The target is a SpoIIAA-like protein from Flavobacteriaceae.

Target sequence: MTSIQTDQNIVYTIAEGQLDDEDYNRIIPLLKEKIDNFGKVRWYFEMKDFTGWTFSAMWKDLKFDVKNRNNLERVAMVGDKTWEKQLTQLMKPFTEAEIKFYESEDREKARYWIKAITDEDQ

Starting binder: MTIEELKRLTKRSSDAIIDLLDIWDELEEAGADPKYIEGVEDAINEVFSTYVELHAELTEKEAAQ

Structure prediction before any mutation:
Amino acid sequence: MTSIQTDQNIVYTIAEGQLDDEDYNRIIPLLKEKIDNFGKVRWYFEMKDFTGWTFSAMWKDLKFDVKNRNNLERVAMVGDKTWEKQLTQLMKPFTEAEIKFYESEDREKARYWIKAITDEDQ
Amino acid sequence: MTIEELKRLTKRSSDAIIDLLDIWDELEEAGADPKYIEGVEDAINEVFSTYVELHAELTEKEAAQ
């Protein structure tokens, strides 16, 4: 199941188990709302005992990422499994967002980075 | 395969997936018969499988370099 919270231009998602079409249908409107209100959106995605997407949800997610590739500013991926880190690398060609992977013990660093008001130099 | 060939083909595979995702979106916007969209989804599945394997092989070769 997926827990969703929002703050300003950020959507926080904690995905547990499998992310399906119902979860996707809850997340995407919030991302679009942030894009509409702020021009760009940041996405914190924490994987907690995560088993991935259904194929349908994964392709819909990728389609959204490609369609909105200039409107995703930052994506923080938080997880503890090797395949989750590899997934982060696989996703890079489909978005212009800055994507960073954090181990679960570093989730506070991920939360700090996703909220940072200044760019990487400020 | 060489690292350069793997880089090229991995990029071509992800580029192909991007094109297929764009076609999916355009078909939906045009109100196309769901059968056409199903065909595009099937193509994405097959090409993504190849992309993942090429990406893994490239990663292994770059790590050994």

All structures and binding outcomes here are computational predictions, and none has been measured.

Q: On the binder's first helix, L21 rests against target L62 and K63, and on its second, H55 touches target L90. Imagine a version that differs only by L21V and H55F. How would its affinity compare?

A: Higher predicted affinity, so this becomes the running best. V21 meets target V66, while the new F55 covers target Q89 and L90. Binder D22 gains a salt bridge to target R69, as binder E29 loses one to target K67. A nonpolar ring may suit the target's leucine better than histidine does, though either change could be responsible.

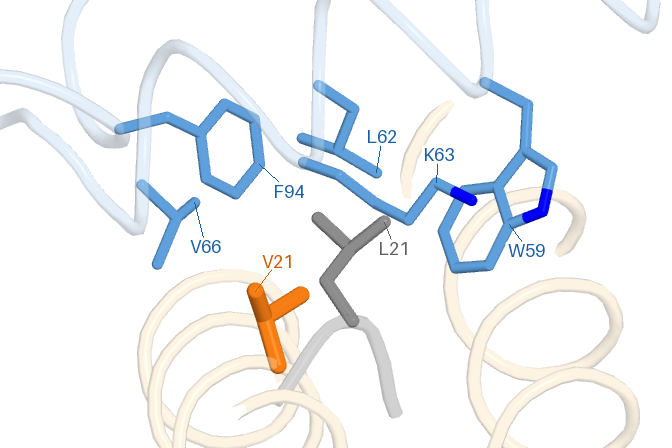
L21V is shown with target W59, L62, K63 and V66, with the old side chain gray, the new one orange and the target's residues blue. Dashes in these pictures mark polar contacts in a single prediction; the description keeps to bonds found in a majority of the models.

Q: Binder I18 touches target V66 and F94, while binder Y51 lies against target L90 and F94 and hydrogen-bonds to the L90 backbone. Suppose I18Y and Y51V were introduced. What would happen to binding?

A: It is predicted to weaken greatly. No reliable bound arrangement emerges, so there are no new contacts to inspect. Valine cannot supply the tyrosine's hydrogen bond, and a ring at 18 might crowd the interface, but both explanations are conjecture.

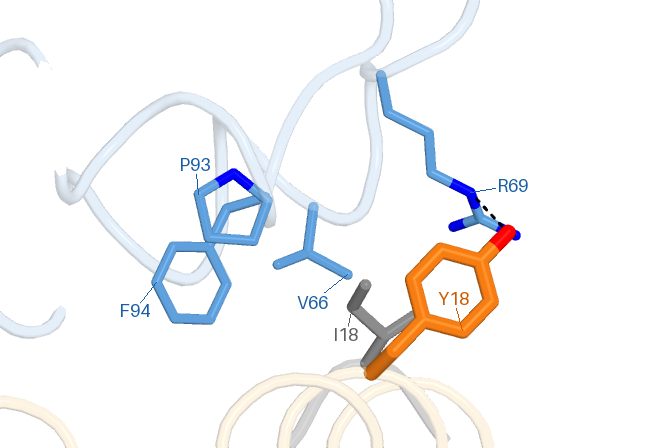
I18Y is shown with target V66, R69, P93 and F94.

Q: Binder Y51 and F55 sit a helical turn apart, both touching target L90. What do Y51W and F55Q do to affinity?

A: They lower predicted affinity sharply. W51 reaches target L90, P93 and F94 but makes no backbone hydrogen bond. Q55 only grazes target L90, and binder V52 loses hold of it. A bigger ring apparently cannot make up for the missing bond and thinner cover over that leucine.

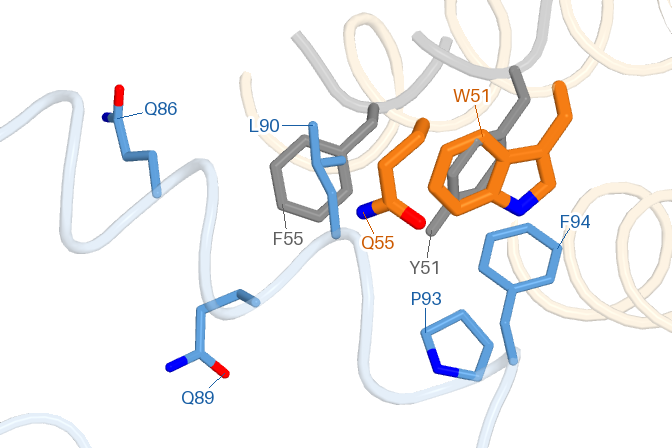
Y51W and F55Q appear beside target Q89, L90, P93 and F94.

Q: Imagine instead Y51M and F55Y, replacing the binder rings that lie on target Q89, L90 and F94. How would affinity compare with the running best?

A: Far lower, by prediction. M51 still touches target L90 and F94, without the hydrogen bond. Y55 meets target Q86 and L90, and binder V52 again loses its contact. Nonpolar contact alone may be insufficient at 51, and a hydroxyl at 55 seems no substitute.

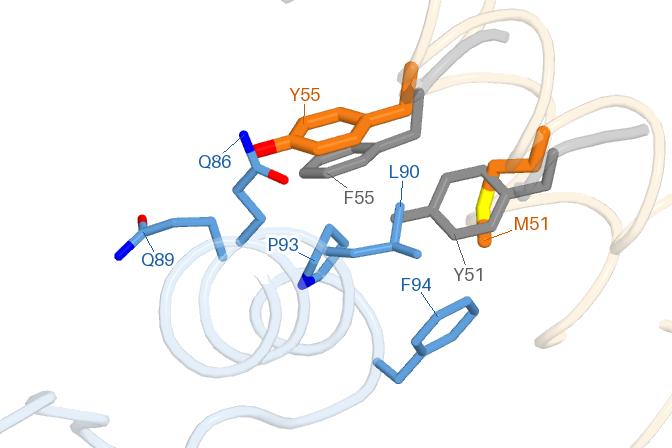
Y51M and F55Y appear beside target Q86, L90 and F94.

Q: Earlier along the second helix, binder I44 leans on target W59, and binder N45 on the target's own F55. Suppose I44G and N45K were introduced. What would happen to binding?

A: It is predicted to improve, and both changes join the running best. G44 scarcely reaches target W59, but K45 lies against target F55 and W59. Binder V21 gains target W59 and K63, and binder E41 hydrogen-bonds to that tryptophan, although binder F48 leaves target F94. Removing bulk may let the tryptophan settle among other partners, including lysine's long carbon chain.

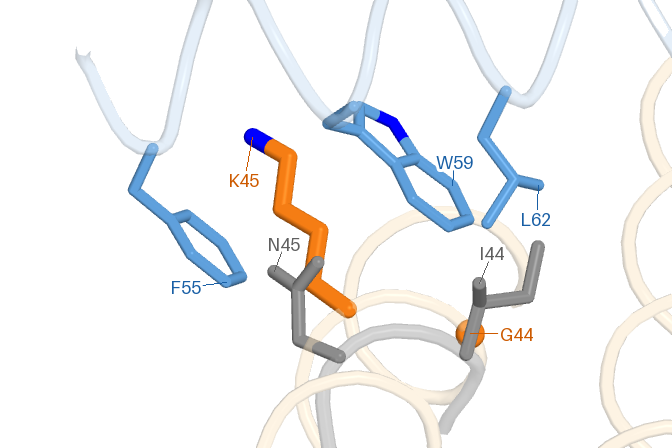
I44G and N45K are drawn with target F55, W59 and L62.

Q: Binder I18 touches target V66 and F94, and binder F55 now spans target Q86, Q89 and L90. What do I18L and F55V do to affinity?

A: They lower it in the prediction. L18 keeps the same partners, while V55 has no lasting contact with the target. Binder F48 picks up target L90, but the lost ring at 55 probably costs more than that returns.

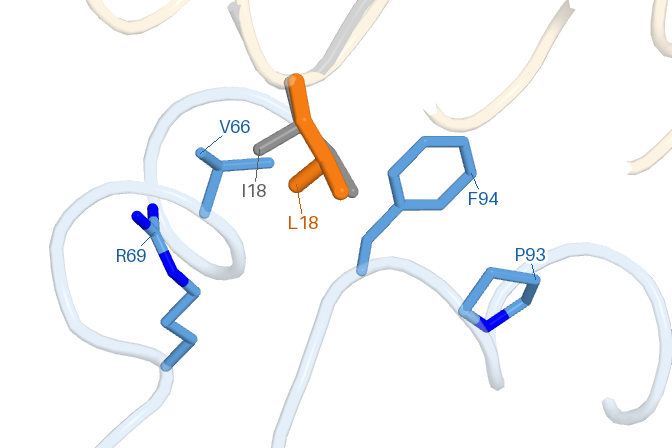
I18L is drawn with target V66, R69, P93 and F94.

Q: Binder I17 sits against target L62 and F94, and binder Y51 bonds to the backbone of target L90. Imagine the running best with I17M and Y51V. How would its affinity compare?

A: Much lower predicted affinity. M17 keeps its partners and adds target W59, but V51 hardly reaches target L90. Binder S14 also loses target P93, and binder V21 loses target W59. The likeliest cause is that valine has neither tyrosine's reach nor its hydroxyl.

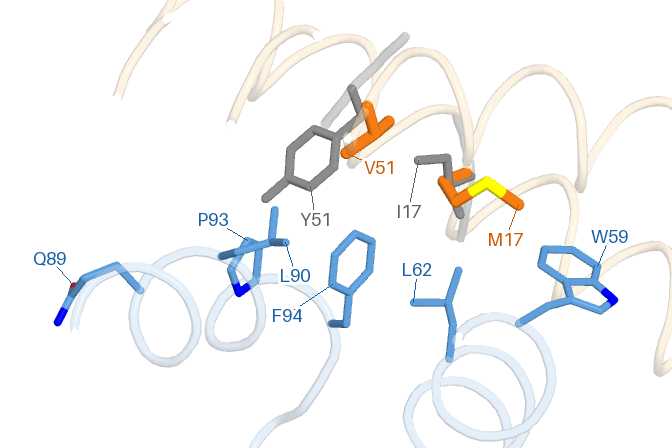
I17M and Y51V are shown among target W59, L62, L90 and F94.

Q: Binder K45 touches target F55 and W59, while binder F55 touches target Q86, Q89 and L90. Suppose K45A and F55Y were introduced. What would happen to binding?

A: It is expected to weaken. A45 keeps only target F55, and Y55 keeps target Q89 and L90. Alanine may leave the target's tryptophan less covered, or the added hydroxyl may fit poorly; this trial cannot separate the two.

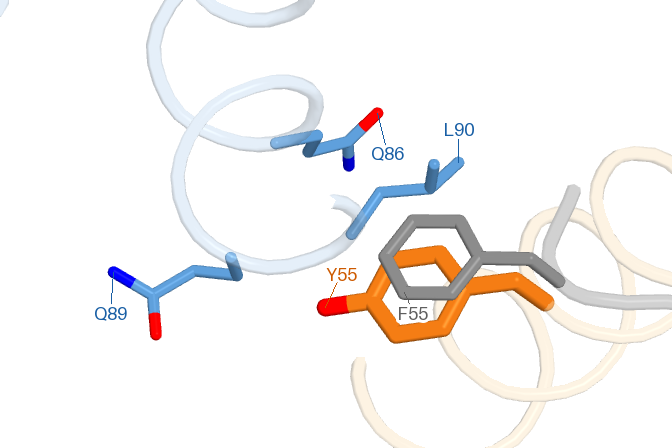
Binder F55Y is shown with target Q86, Q89 and L90.

Q: Binder W24, on the first helix, lies along target K63. What does W24A do to affinity when paired with F55V, which removes the binder's ring from target Q86, Q89 and L90?

A: The pair lowers computed affinity. Neither small side chain holds a steady contact, and binder E41 loses its hydrogen bond and packing with target W59. Binder F48 again gains target L90. Both trials containing F55V fare worse, suggesting that valine is too short there.

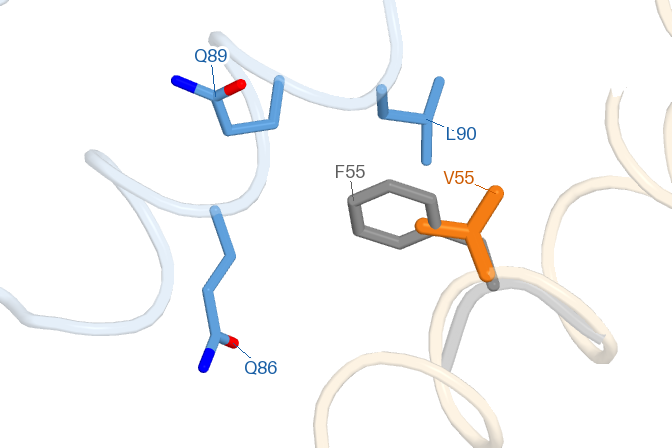
Binder F55V is shown with target Q86, Q89 and L90.

Q: Binder E41 touches and hydrogen-bonds to target W59 and forms a salt bridge with target K63, while binder V52 touches target L90. Imagine a version with E41D and V52Y. How would its affinity compare?

A: Higher, by prediction, making this the new running best. D41 preserves both polar links, and Y52 spans target M58 and L90. Binder I17 gains target W59, while binder F55 gives up target Q86. Plausibly the tyrosine fills space between two nonpolar side chains while the shorter acid still does its job, though neither change is tested alone.

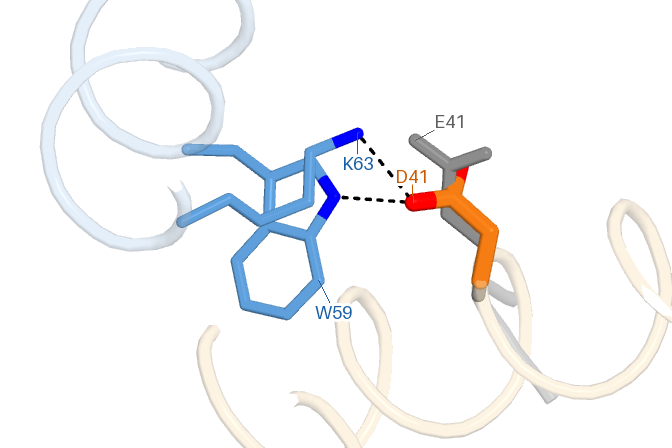
E41D appears with target W59 and K63.

Q: Binder I17 now nestles among target W59, L62 and F94, and binder D25 forms a salt bridge with target K67. Suppose I17F and D25F were introduced. What would happen to binding?

A: It is predicted to weaken. F17 adds target V66, and F25 lies on target K63 and K67 without the salt bridge. Other contacts shift, with binder F48 trading target F55 and M58 for F94. The new packing may not repay the lost charge pair and the disturbance to neighbours.

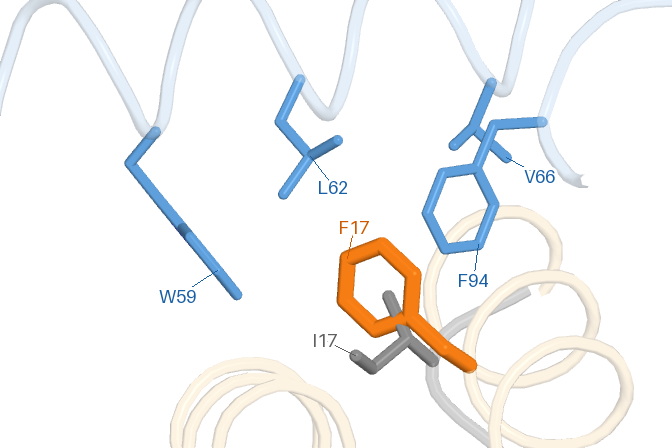
I17F appears with target W59, L62, V66 and F94.

Q: Binder S14 touches the target loop at P93 and F94, while binder F48 contacts target F55, M58, W59 and L62. What do S14L and F48Q do to affinity?

A: They reduce predicted affinity. L14 keeps the same loop partners. Q48 touches target M58, W59 and L62 and hydrogen-bonds to the backbone of target F55, while binder I17 loses target W59. A polar amide probably suits this greasy patch less well than a ring, even with a new bond.

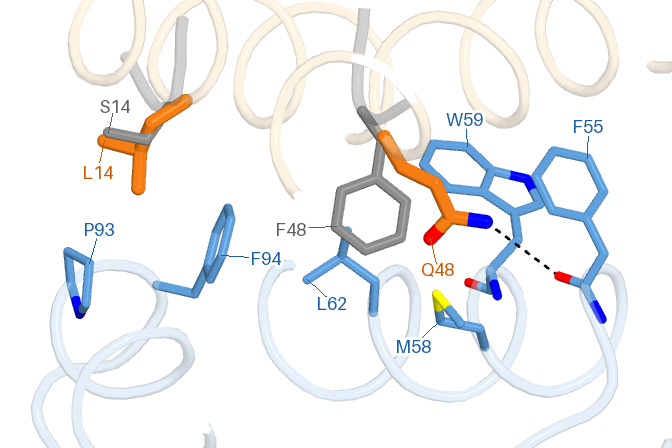
S14L and F48Q are drawn with target F55, M58, W59, L62, P93 and F94.

Q: Binder I17 touches target W59, L62 and F94, and binder F55 touches target Q89 and L90. Imagine leucine at both, I17L and F55L. How would affinity compare?

A: Lower than the running best, as modelled. L17 loses target L62 and L55 loses target Q89, although binder D41 and F48 gain packing on target W59 and L90, respectively. Both positions remain nonpolar, so shape seems to matter too.

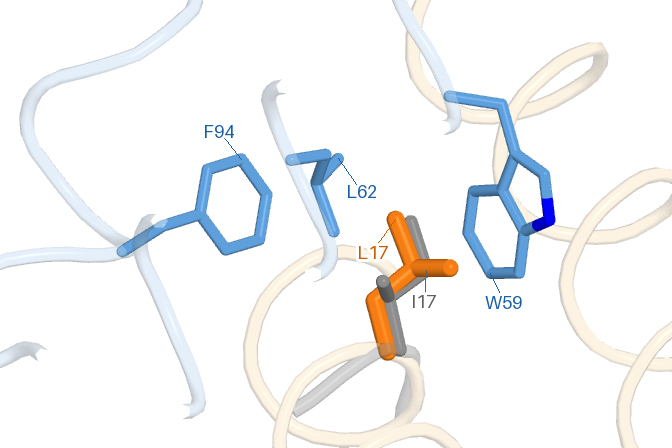
I17L is drawn with target W59, L62 and F94.

Q: Binder G44 only brushes target W59, while binder F55 covers target Q89 and L90. Suppose G44I and F55K were introduced. What would happen to binding?

A: It is predicted to weaken severely. The restored I44 just grazes target W59 and L62, and K55 retains only target L90. Binder I17 and V21 both lose target W59, and I17 also loses target L62. Bulk at 44 may hold the first helix away from the target, while a charge beside the target's leucine may add its own cost.

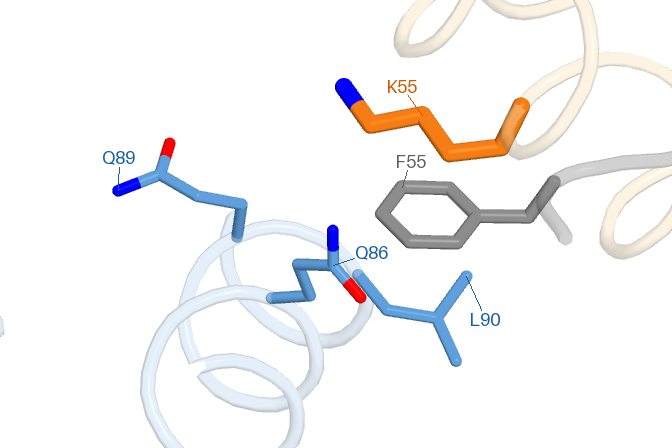
Binder F55K is shown beside target Q86, Q89 and L90.

Q: Return to binder S14, on target P93 and F94, and binder F48, on target F55, M58, W59 and L62. What do S14E and F48L do to affinity?

A: They lower computed affinity. E14 keeps the loop contacts, but L48 reaches only target M58 and W59, and binder I17 loses target W59. Leucine probably underfills the patch, and glutamate brings a charge to a nonpolar loop.

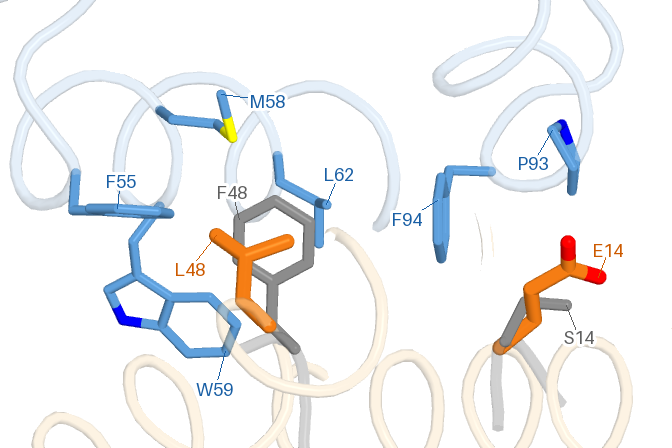
S14E and F48L are shown beside target F55, M58, W59, L62, P93 and F94.

Q: Imagine S14W, where the binder meets target P93 and F94, together with Y51M, where it touches target F94 and hydrogen-bonds to target L90. How would affinity compare?

A: Far lower predicted affinity. W14 reaches target L62, L90 and F94, but M51 is left with only a faint touch on L90. Binder I17, Y52 and F55 lose target F94, L90 and Q89, respectively. The tryptophan may wedge these neighbours away, compounding the loss of the tyrosine's hydrogen bond.

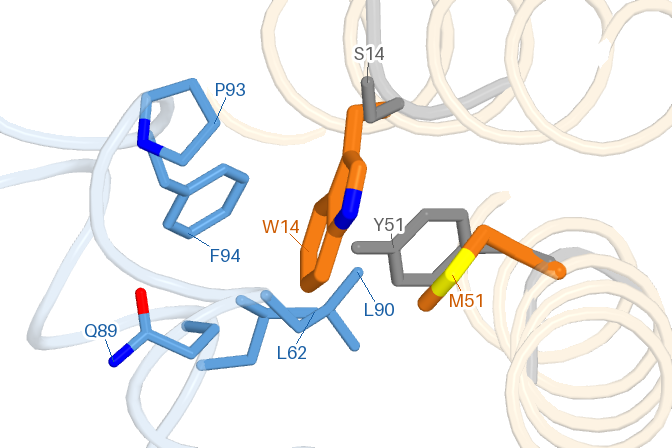
S14W and Y51M appear among target L62, Q89, L90, P93 and F94.

The best design overall carries L21V, E41D, I44G, N45K, V52Y and H55F. It is predicted to bind far better than the starting binder, and its interface is modelled with confidence.

Final binder: MTIEELKRLTKRSSDAIIDLVDIWDELEEAGADPKYIEGVDDAGKEVFSTYYELFAELTEKEAAQ

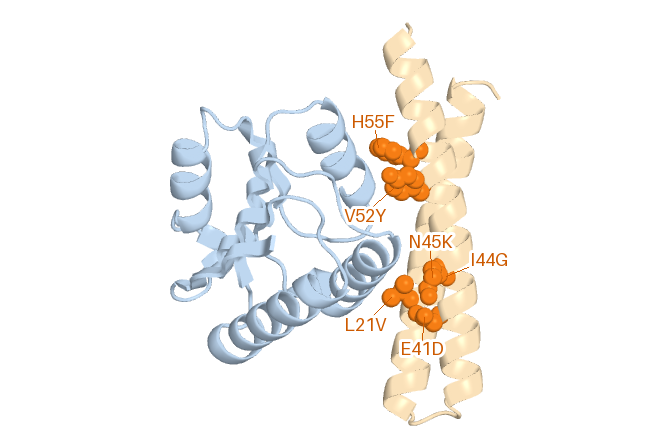
The whole final complex shows the target in pale blue and the binder in pale orange, with side chains that differ from the start as orange spheres.

So what does this target want? Since changes always come in pairs, each preference is an inference. The predictions favor a row of aromatic residues on the binder's second helix: F48 on the patch around target M58 and W59, and Y51, Y52 and F55 around target L90. The strongest case is for binder Y51 and its backbone hydrogen bond, as every trial replacing it fares far worse.

Around target W59, the predictions favor room at binder position 44, a long side chain at 45 and a hydrogen-bonding acid at 41. On the first helix they favor a small S14 and the branched, nonpolar I17, I18 and V21, facing target W59, L62, V66 and F94. Binder D22, D25 and D41 supply negative charges for target R69, K67 and K63, respectively.

The predictions argue against replacing the binder's rings at 48, 51 and 55, adding bulk at 14, 17 or 44, and trading the salt bridge at 25 for nonpolar contact.